# Mutating a minibinder against a Campylobacterales leucine-rich repeat protein

The target is a Campylobacterales protein annotated as a disease resistance R13L4/SHOC-2-like leucine-rich repeat (LRR) domain-containing protein. The sequence used may be just one domain of it.

Target sequence: MSKKVIDLINKIGDGAIQKILNWADENKIPNLKWIEHDSYLKGGYFKGIPRDRDKLVKLTELNLLGYQLDSLPKEICDLRDITKLYLSGNKLSKLPIEIGKLINLQELYIPGNHLTHLPKEISSLTNLEVLSIQENQIFEIPKEIGNLSNLTILEVGRNQLTSLPKEIGKLTKLTRLTLWKNKLTKLPNEIVNLINLKELDFLYNKLELSQQDVIWLEKLLENNCEVSI

The binding site runs across a series of strands and their adjoining loops, mixing aromatic, polar and charged side chains. A 79-residue minibinder lays its second helix along this surface and adds contacts from its first strand.

Starting binder sequence: MLFEKIEDKIAQQPDNKDLIRMLNQLYSYKSRLDEIEKDPDEEKEYPLKFFFPNGDTYILRYSGGGELSLEKKKSEESQ

Predicted complex (target, then binder):
């Protein structure tokens, strides 16, 4: 397939780019810049949204930490090269369903927002290795979470969960699962399929552990999993 | 403010890749840190842990009196 045809197929429209740039201006998101800390070892990070359209459409990491954002425009999800999306410390109440278009996404960080649910379209993110949604108001994890077969880190602590879907047991690559400070009273039977955990935290729930749960936890401890209960 | 003090400690980390992830993960602990600040006498020393897909971990230890330490623990599989 020629480069020209590939470019046409993948081209984000000028209208969508302009909507992203207008939204960035409205929310006082600066042009992409290096943020430097005065420190003994000198460190920094990139933050913001490039105003150069060629750089924007090729962006692989989008850091929107702490911009008091109320919403994420669906057109952000047309930036299909993004592999890492950092949305921490905003005021997001929902994610656009178009989030499923970010099929190259590997890491998604949304702690410290106001989310009440995850769209089921999250299930399209089959390359996702990290999902962190701690410090939200999420009351339910969609069963489609089980399609995220590459997930190694799932952090859902300090939410409003009363149960977990049985499909959590499909996430067999998980090495870290946090459930702390939810409203869980029981675990699904399928949780015992999570045998590769190295960190498990369900402190500050009101769990009644079954005999099956206890056997599972004993096996995890034998394999050097740190368990917080 | 304890949150900002921890933010500064993280910012001294020289690896830019780890810095962005750690700053984003720090918001996972916002309410916990606010509770510690309100009642430091009942503070439990619970290390703050930052986990990465390659298995590496950073452990930030906070104790009563505001002393902070940050340690990188490499994955056993990251040789």
């Amino acid at each position: 397939m020629s480069k020209k045809v590939i470019d046409l197929i993948n081209k984000i429209g000028d209208g969508a780019i302009q909507k992203i740039l207008n939204w960035a201006d409205e929310n006082k998101i600066p042009n992409l810049k290096w943020i430097e800390h005065d420190s003994y070892l000198k460190g920094g990070y990139f933050k913001g949204i490039p105003r150069d359209r060629d750089k924007l459409v090729k962006l692989t990491e989008l850091n929107l930490l702490g911009y008091q954002l109320d919403s994420l425009p669906k057109e952000i999800c047309d930036l299909r090269d993004i592999t890492k999306l950092y949305l921490s410390g905003n005021k997001l109440s929902k994610l656009p369903i178009e989030i499923g278009k970010l099929i190259n996404l590997q890491e998604l960080y949304i702690p410290g927002n106001h989310l009440t649910h995850l769209p089921k379209e999250i299930s399209s993110l089959t390359n996702l290795e990290v999902l962190s949604i701690q410090e939200n108001q999420i009351f339910e994890i969609p069963k489609e979470i089980g399609n995220l077969s590459n997930l190694t880190i799932l952090e859902v602590g300090r939410n409003q969960l009363t149960s977990l879907p049985k499909e959590i047991g499909k996430l067999t690559k998980l090495t870290r699962l946090t459930l702390w400070k939810n409203k869980l009273t029981k675990l699904p039977n399928e949780i015992v399929n999570l045998i590769n955990l190295k960190e498990l935290d369900f402190l500050y729930n009101k769990l009644e552990l079954s005999q099956q749960d206890v056997i599972w936890l004993e096996k995890l401890l034998e394999n050097n999993c740190e368990v917080s209960i | 403010m304890l949150f900002e003090k921890i933010e500064d400690k993280i910012a001294q980390q020289p690896d830019n890749k780890d810095l962005i992830r750690m700053l984003n993960q720090l918001y996972s602990y916002k309410s916990r840190l606010d509770e510690i600040e309100k009642d430091p006498d009942e503070e439990k020393e619970y290390p703050l842990k930052f986990f990465f897909p390659n298995g590496d971990t950073y452990i930030l230890r906070y104790s009563g009196g505001g002393e902070l330490s940050l340690e990188k623990k490499k994955s056993e599989e990251s040789q």

All structures and binding effects described here are computed, and none is measured. Each step mutates the best binder so far, called the incumbent, and is judged against it.

## Step 1: E35F/F51E

Binder Glu35, on helix 2, forms salt bridges with target Arg158 and Lys181. Binder Phe51, on strand 1, rests against target Arg176 and Glu199.

E35F/F51E renders the binder less potent in the prediction, so the starting design stays. Phe35 finds no lasting partner, while Glu51 pairs with target Arg176 but sits near the like-charged Glu199. Lost charge pairing and new repulsion could each contribute.

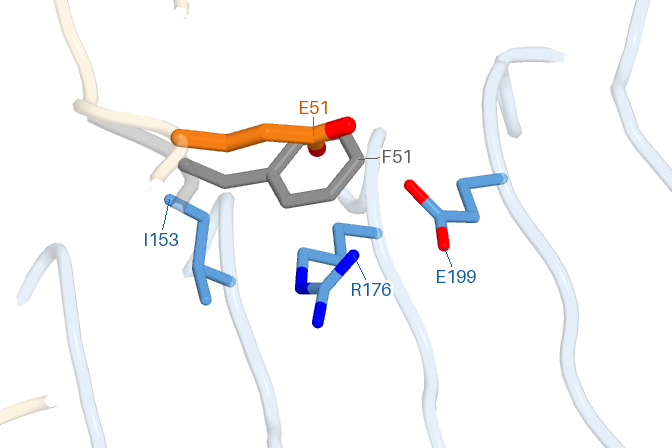
F51E beside target Ile153, Arg176 and Glu199, with the old side chain gray, the new one orange and target residues blue. Throughout, dashed lines are the polar contacts of just the one model drawn; a bond that most other predictions lack is treated as absent in the text.

## Step 2: Y27E/R32Y

On helix 2, binder Tyr27 lies against target Leu65, Ser88, Gly89 and Pro111, while binder Arg32 only grazes target Glu135.

With Y27E/R32Y in place, the target is predicted to be engaged better, and this becomes the incumbent. Glu27 covers the same patch as the tyrosine did. Binder Tyr32 and Tyr29 now both meet target Trp180, although the binder loses hydrogen bonds from Asn16 and Ser31. Aromatic packing on the tryptophan is a plausible source of the gain, but neither mutation is tested alone.

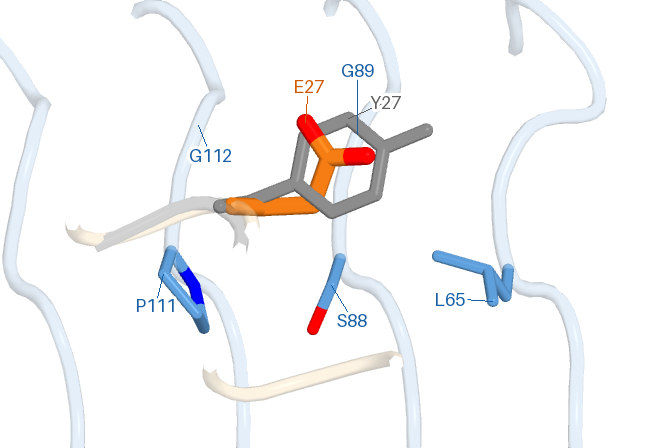
Y27E with target Leu65, Ser88, Gly89, Pro111 and Gly112.

## Step 3: R21H/E27D

Binder Arg21, on helix 2, lies across target Tyr86 and Tyr109 and forms a salt bridge with Glu107, despite the nearby positive Lys84. Binder Glu27 occupies the patch around target Leu65 and Pro111.

R21H/E27D brings a large loss of predicted affinity and is discarded. The model cannot place this binder reliably, so no new contacts can be read. Both replacements are shorter and may fail to reach their partners, and histidine is also mostly uncharged at neutral pH.

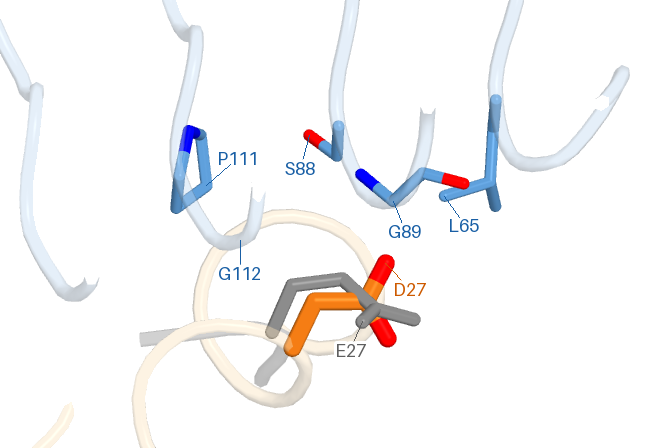
E27D with target Leu65, Ser88, Gly89, Pro111 and Gly112.

## Step 4: R21I/F51R

Binder Arg21 bridges to target Glu107 beside the tyrosines, and binder Phe51 covers target Arg176 and Glu199.

For R21I/F51R, the model expects binding to fall sharply, and the incumbent stands. Ile21 retains only target Tyr109. Arg51 gains salt bridges with target Glu199 and Glu226 but crowds the positive Arg176. Binder Asn24 and Ser31 also lose hydrogen bonds, suggesting that the new charge pairs cannot offset a less well seated helix.

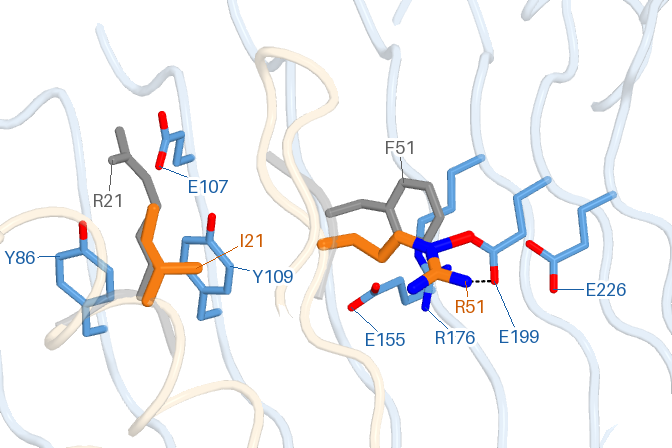
F51R and R21I with target Tyr86, Glu107, Tyr109, Arg176, Glu199 and Glu226.

## Step 5: A11I/I20V

In the incumbent, binder Ala11 on helix 1 just brushes target Tyr40. Binder Ile20, on helix 2, sits against target Tyr45 and Tyr86.

Binding-wise, the A11I/I20V variant is predicted to be improved, and both mutations carry forward. Ile11 packs against target His37, while Val20 keeps the tyrosines and adds target Asn63. More bulk at one position may fill a gap, and less at the other may let the helix settle, though their shares cannot be separated.

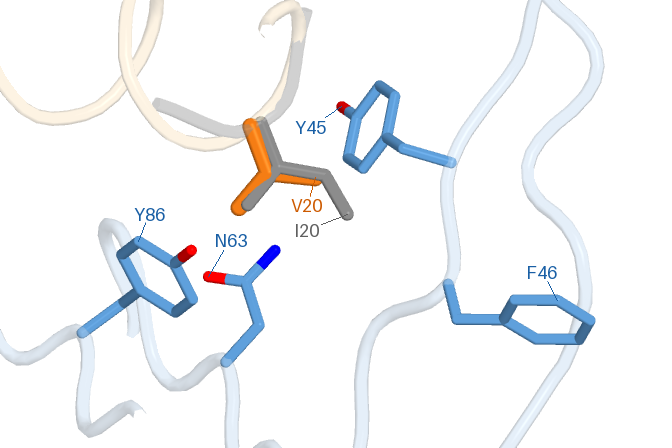
I20V with target Tyr45, Phe46, Asn63 and Tyr86.

## Step 6: S28G

Binder Ser28, midway along helix 2, nestles against target Gln134 and hydrogen-bonds to it.

S28G renders the binder far less potent in the prediction and is dropped. No dependable bound arrangement emerges. Glycine removes the hydroxyl and also tends to destabilize helices, so it may cost both a contact and the shape that supports neighboring contacts.

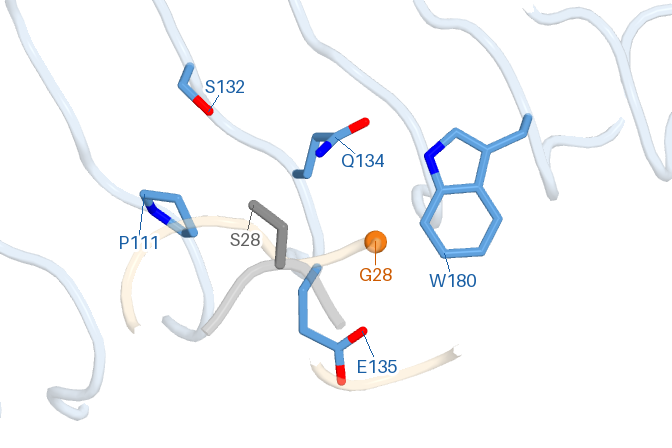
S28G, overlaid on the earlier design's pose, with target Pro111, Ser132, Gln134, Glu135 and Trp180.

## Step 7: P14V

Binder Pro14 lies in the loop before helix 2 and has no persistent contact with the target.

With P14V in place, the model has the target engaged better, making this the new incumbent. Val14 does not settle on the target either. Elsewhere, binder Asn16 meets target Gly43, binder Asn24 hydrogen-bonds to target Asn63, and binder Tyr32 regains a lapsed contact with target Trp180. The effect appears indirect: releasing proline's backbone constraint may help the helix seat itself.

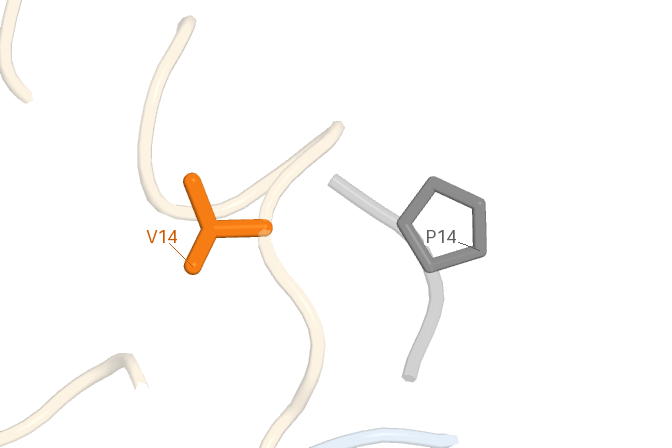
P14V, with the earlier binder overlaid on the variant's pose and no target residue near enough to draw.

## Step 8: N16S/E27N

Binder Asn16, at the start of helix 2, touches target Gly43 and hydrogen-bonds to the backbone of Gly44. Binder Glu27 spans target Leu65, Ser88, Gly89 and Pro111.

N16S/E27N gives a loss of predicted affinity and is not kept. Ser16 preserves the hydrogen bond but leaves target Gly43. Asn27 hydrogen-bonds to target Ser88 but gives up Leu65 and Gly89, and binder Tyr32 slips off target Trp180. The shorter side chains probably sacrifice more packing than the new bond repays.

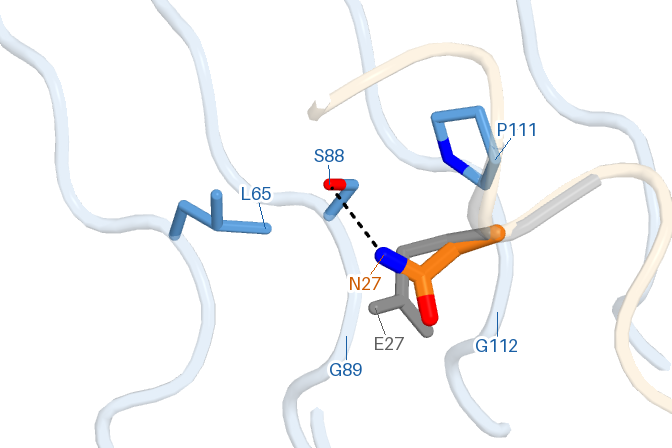
E27N with target Leu65, Ser88, Gly89, Pro111 and Gly112.

## Step 9: N16S/S28G

Binder Asn16 contacts target Gly43 and Gly44, and binder Ser28 hydrogen-bonds to target Gln134.

For N16S/S28G, the model expects binding to fall steeply, and the incumbent remains. The binder's placement is again uncertain. S28G did this by itself in step 6, so it is the likely cause, and little can be concluded about Ser16.

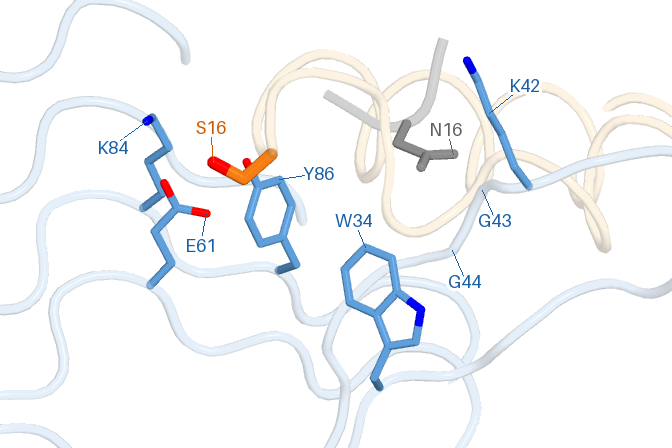
N16S, overlaid on the earlier design's pose, with target residues including Lys42, Gly43 and Gly44.

## Step 10: E35S

Binder Glu35 pairs its negative charge with target Arg158 and Lys181.

Binding-wise, the E35S variant is modelled as impaired, so glutamate stays. Ser35 holds no contact, and the binder's links from Asn24 to target Asn63 and from Tyr32 to target Trp180 disappear. Serine, like phenylalanine in step 1, cannot form salt bridges, which suggests that charge pairing secures this end of the helix.

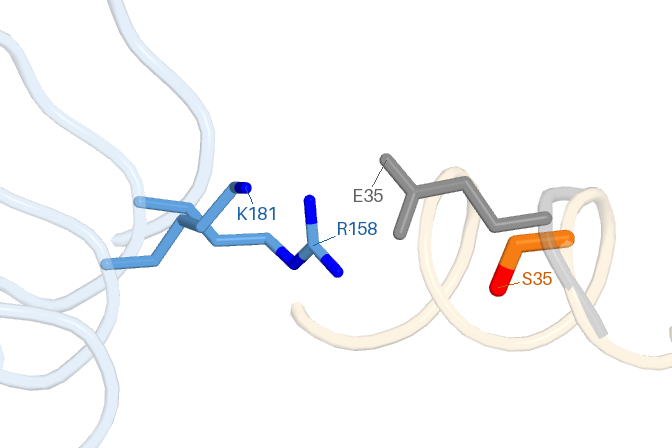
E35S with target Arg158 and Lys181.

## Step 11: R61T

Binder Arg61, on strand 2, makes no regular contact with the target.

R61T renders the binder neither appreciably more nor less potent in the prediction, and it is not adopted. Thr61 also stays clear of the target. Binder Leu19 loses its touch on target Gly44, apparently at little cost.

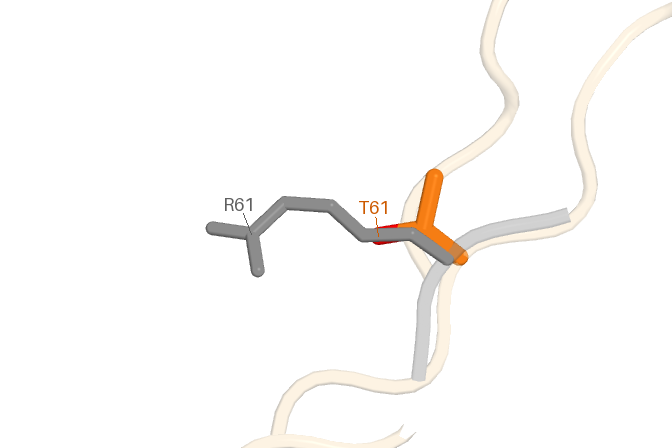
R61T, with no target residue near enough to draw.

## Step 12: I11D/R21E

Binder Ile11 leans on target His37. Binder Arg21 pairs with target Glu107 while lying near Lys84.

With I11D/R21E in place, the target is predicted to be engaged much worse, and the variant is set aside. Asp11 still touches target His37. Glu21 forms a salt bridge with target Lys84 and a hydrogen bond with Tyr86, but now faces the like-charged Glu107. Binder Val20 and Asn24 both lose target Asn63. Pairing with the glutamate may matter more than avoiding the lysine, although Asp11 could share the blame.

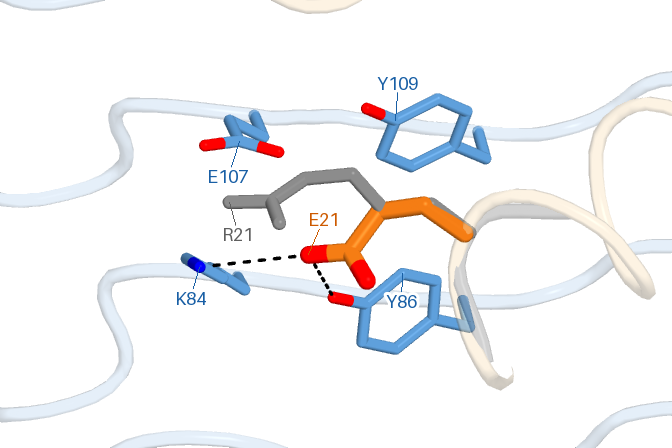
R21E with target Lys84, Tyr86, Glu107 and Tyr109.

## Step 13: Y29R/F52L

Binder Tyr29, on helix 2, rests on target Trp180. Binder Phe52, on strand 1, makes only glancing contact with target Ile153.

Y29R/F52L produces a large loss of predicted affinity, leaving the incumbent in place. Arg29 leaves the tryptophan and lies near the positive target Arg176, while binder Tyr32 also loses target Trp180. Leu52 remains marginal to the interface. Repulsion and lost aromatic packing are likely causes, though Leu52 might also disturb the binder's own fold.

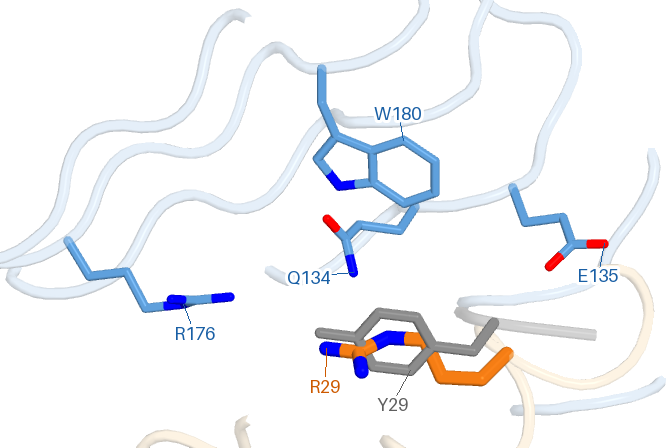
Y29R with target Gln134, Glu135, Arg176 and Trp180.

## Step 14: E77D

Binder Glu77 sits in the C-terminal tail, without a stable target partner.

For E77D, the model expects binding to hold, and the mutation is not carried forward. Asp77 keeps the charge and likewise has no partner, so shortening this side chain probably changes little.

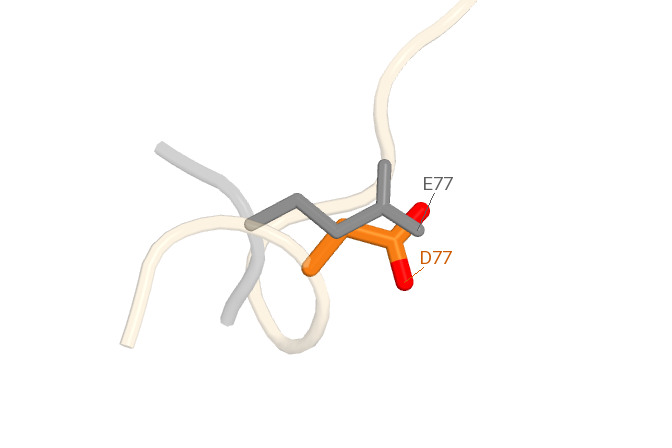
E77D, with no target residue near enough to draw.

## Step 15: L19E/F51H

Binder Leu19, on helix 2, packs against target Gly44 and Tyr45. Binder Phe51 lies over target Arg176 and Glu199.

Binding-wise, the L19E/F51H variant is predicted to be heavily impaired and is rejected. Glu19 gains a hydrogen bond to target His37 and a salt bridge with Lys42, and His51 hydrogen-bonds to target Arg176 and Glu199. However, binder Leu23 loses target Tyr45, and binder Val20 and Asn24 lose target Asn63. The new polar bonds may not repay the cost of shedding water and disturbing hydrophobic packing.

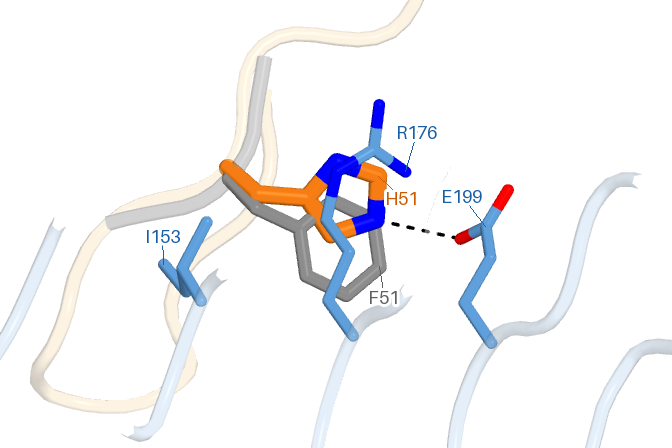
F51H with target Ile153, Arg176 and Glu199.

## Step 16: Q12K

Binder Gln12, on helix 1, has no sustained contact with the target.

Q12K leaves the binder's predicted potency about the same, and glutamine is retained. Lys12 forms no lasting contact, so its added charge seems to go unused.

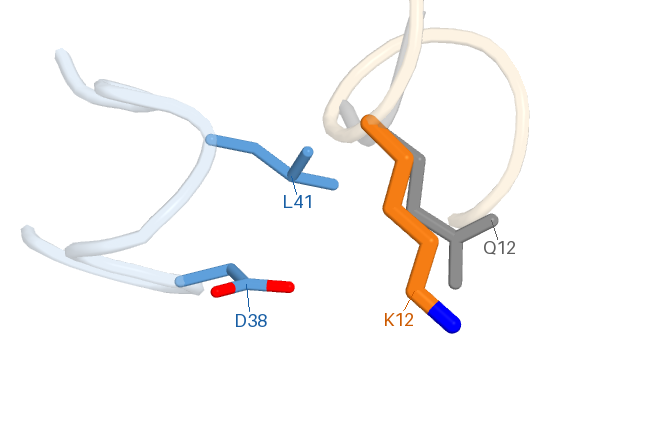
Q12K with target Asp38 and Leu41.

## The resulting design

The best design is the incumbent from step 7, carrying A11I/P14V/I20V/Y27E/R32Y. It is predicted to bind far better than the starting design, and its interface is modelled with confidence.

Final binder sequence: MLFEKIEDKIIQQVDNKDLVRMLNQLESYKSYLDEIEKDPDEEKEYPLKFFFPNGDTYILRYSGGGELSLEKKKSEESQ

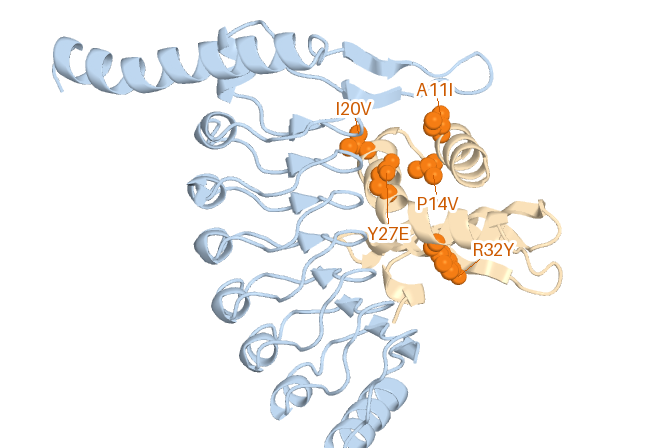
The final complex, with the target pale blue, the binder pale orange and the side chains that differ from the start as orange spheres.

## What this target wants from a binder

The predictions favor a well-seated helix 2 with hydrophobic and aromatic packing near its ends. Binder Leu19, Val20 and Leu23 gather on target Tyr45, binder Tyr29 and Tyr32 meet target Trp180, and binder Ile11 reaches target His37 from helix 1. In the connecting loop, valine is preferred to proline at binder position 14.

Along the helix, the model favors polar side chains matched to their partners. The clearest cases, each tested alone, are binder Ser28 against target Gln134 and binder Glu35 against target Arg158 and Lys181. Paired mutations suggest keeping a long, positive Arg21 for target Glu107, and enough length at binder position 27 to span target Leu65 and Pro111. Binder Asn24, Ser31 and Lys49 add hydrogen bonds or salt bridges but were never varied.

On strand 1, the predictions favor keeping Phe51 over target Arg176 and Glu199, where either charge meets a like one, though every replacement came with a second mutation. They argue against glycine at binder position 28, a neutral residue at 35 and, less certainly, arginine at 29 or trading hydrophobic packing for extra polar bonds. The mutations tried at binder positions 12, 61 and 77 make little predicted difference.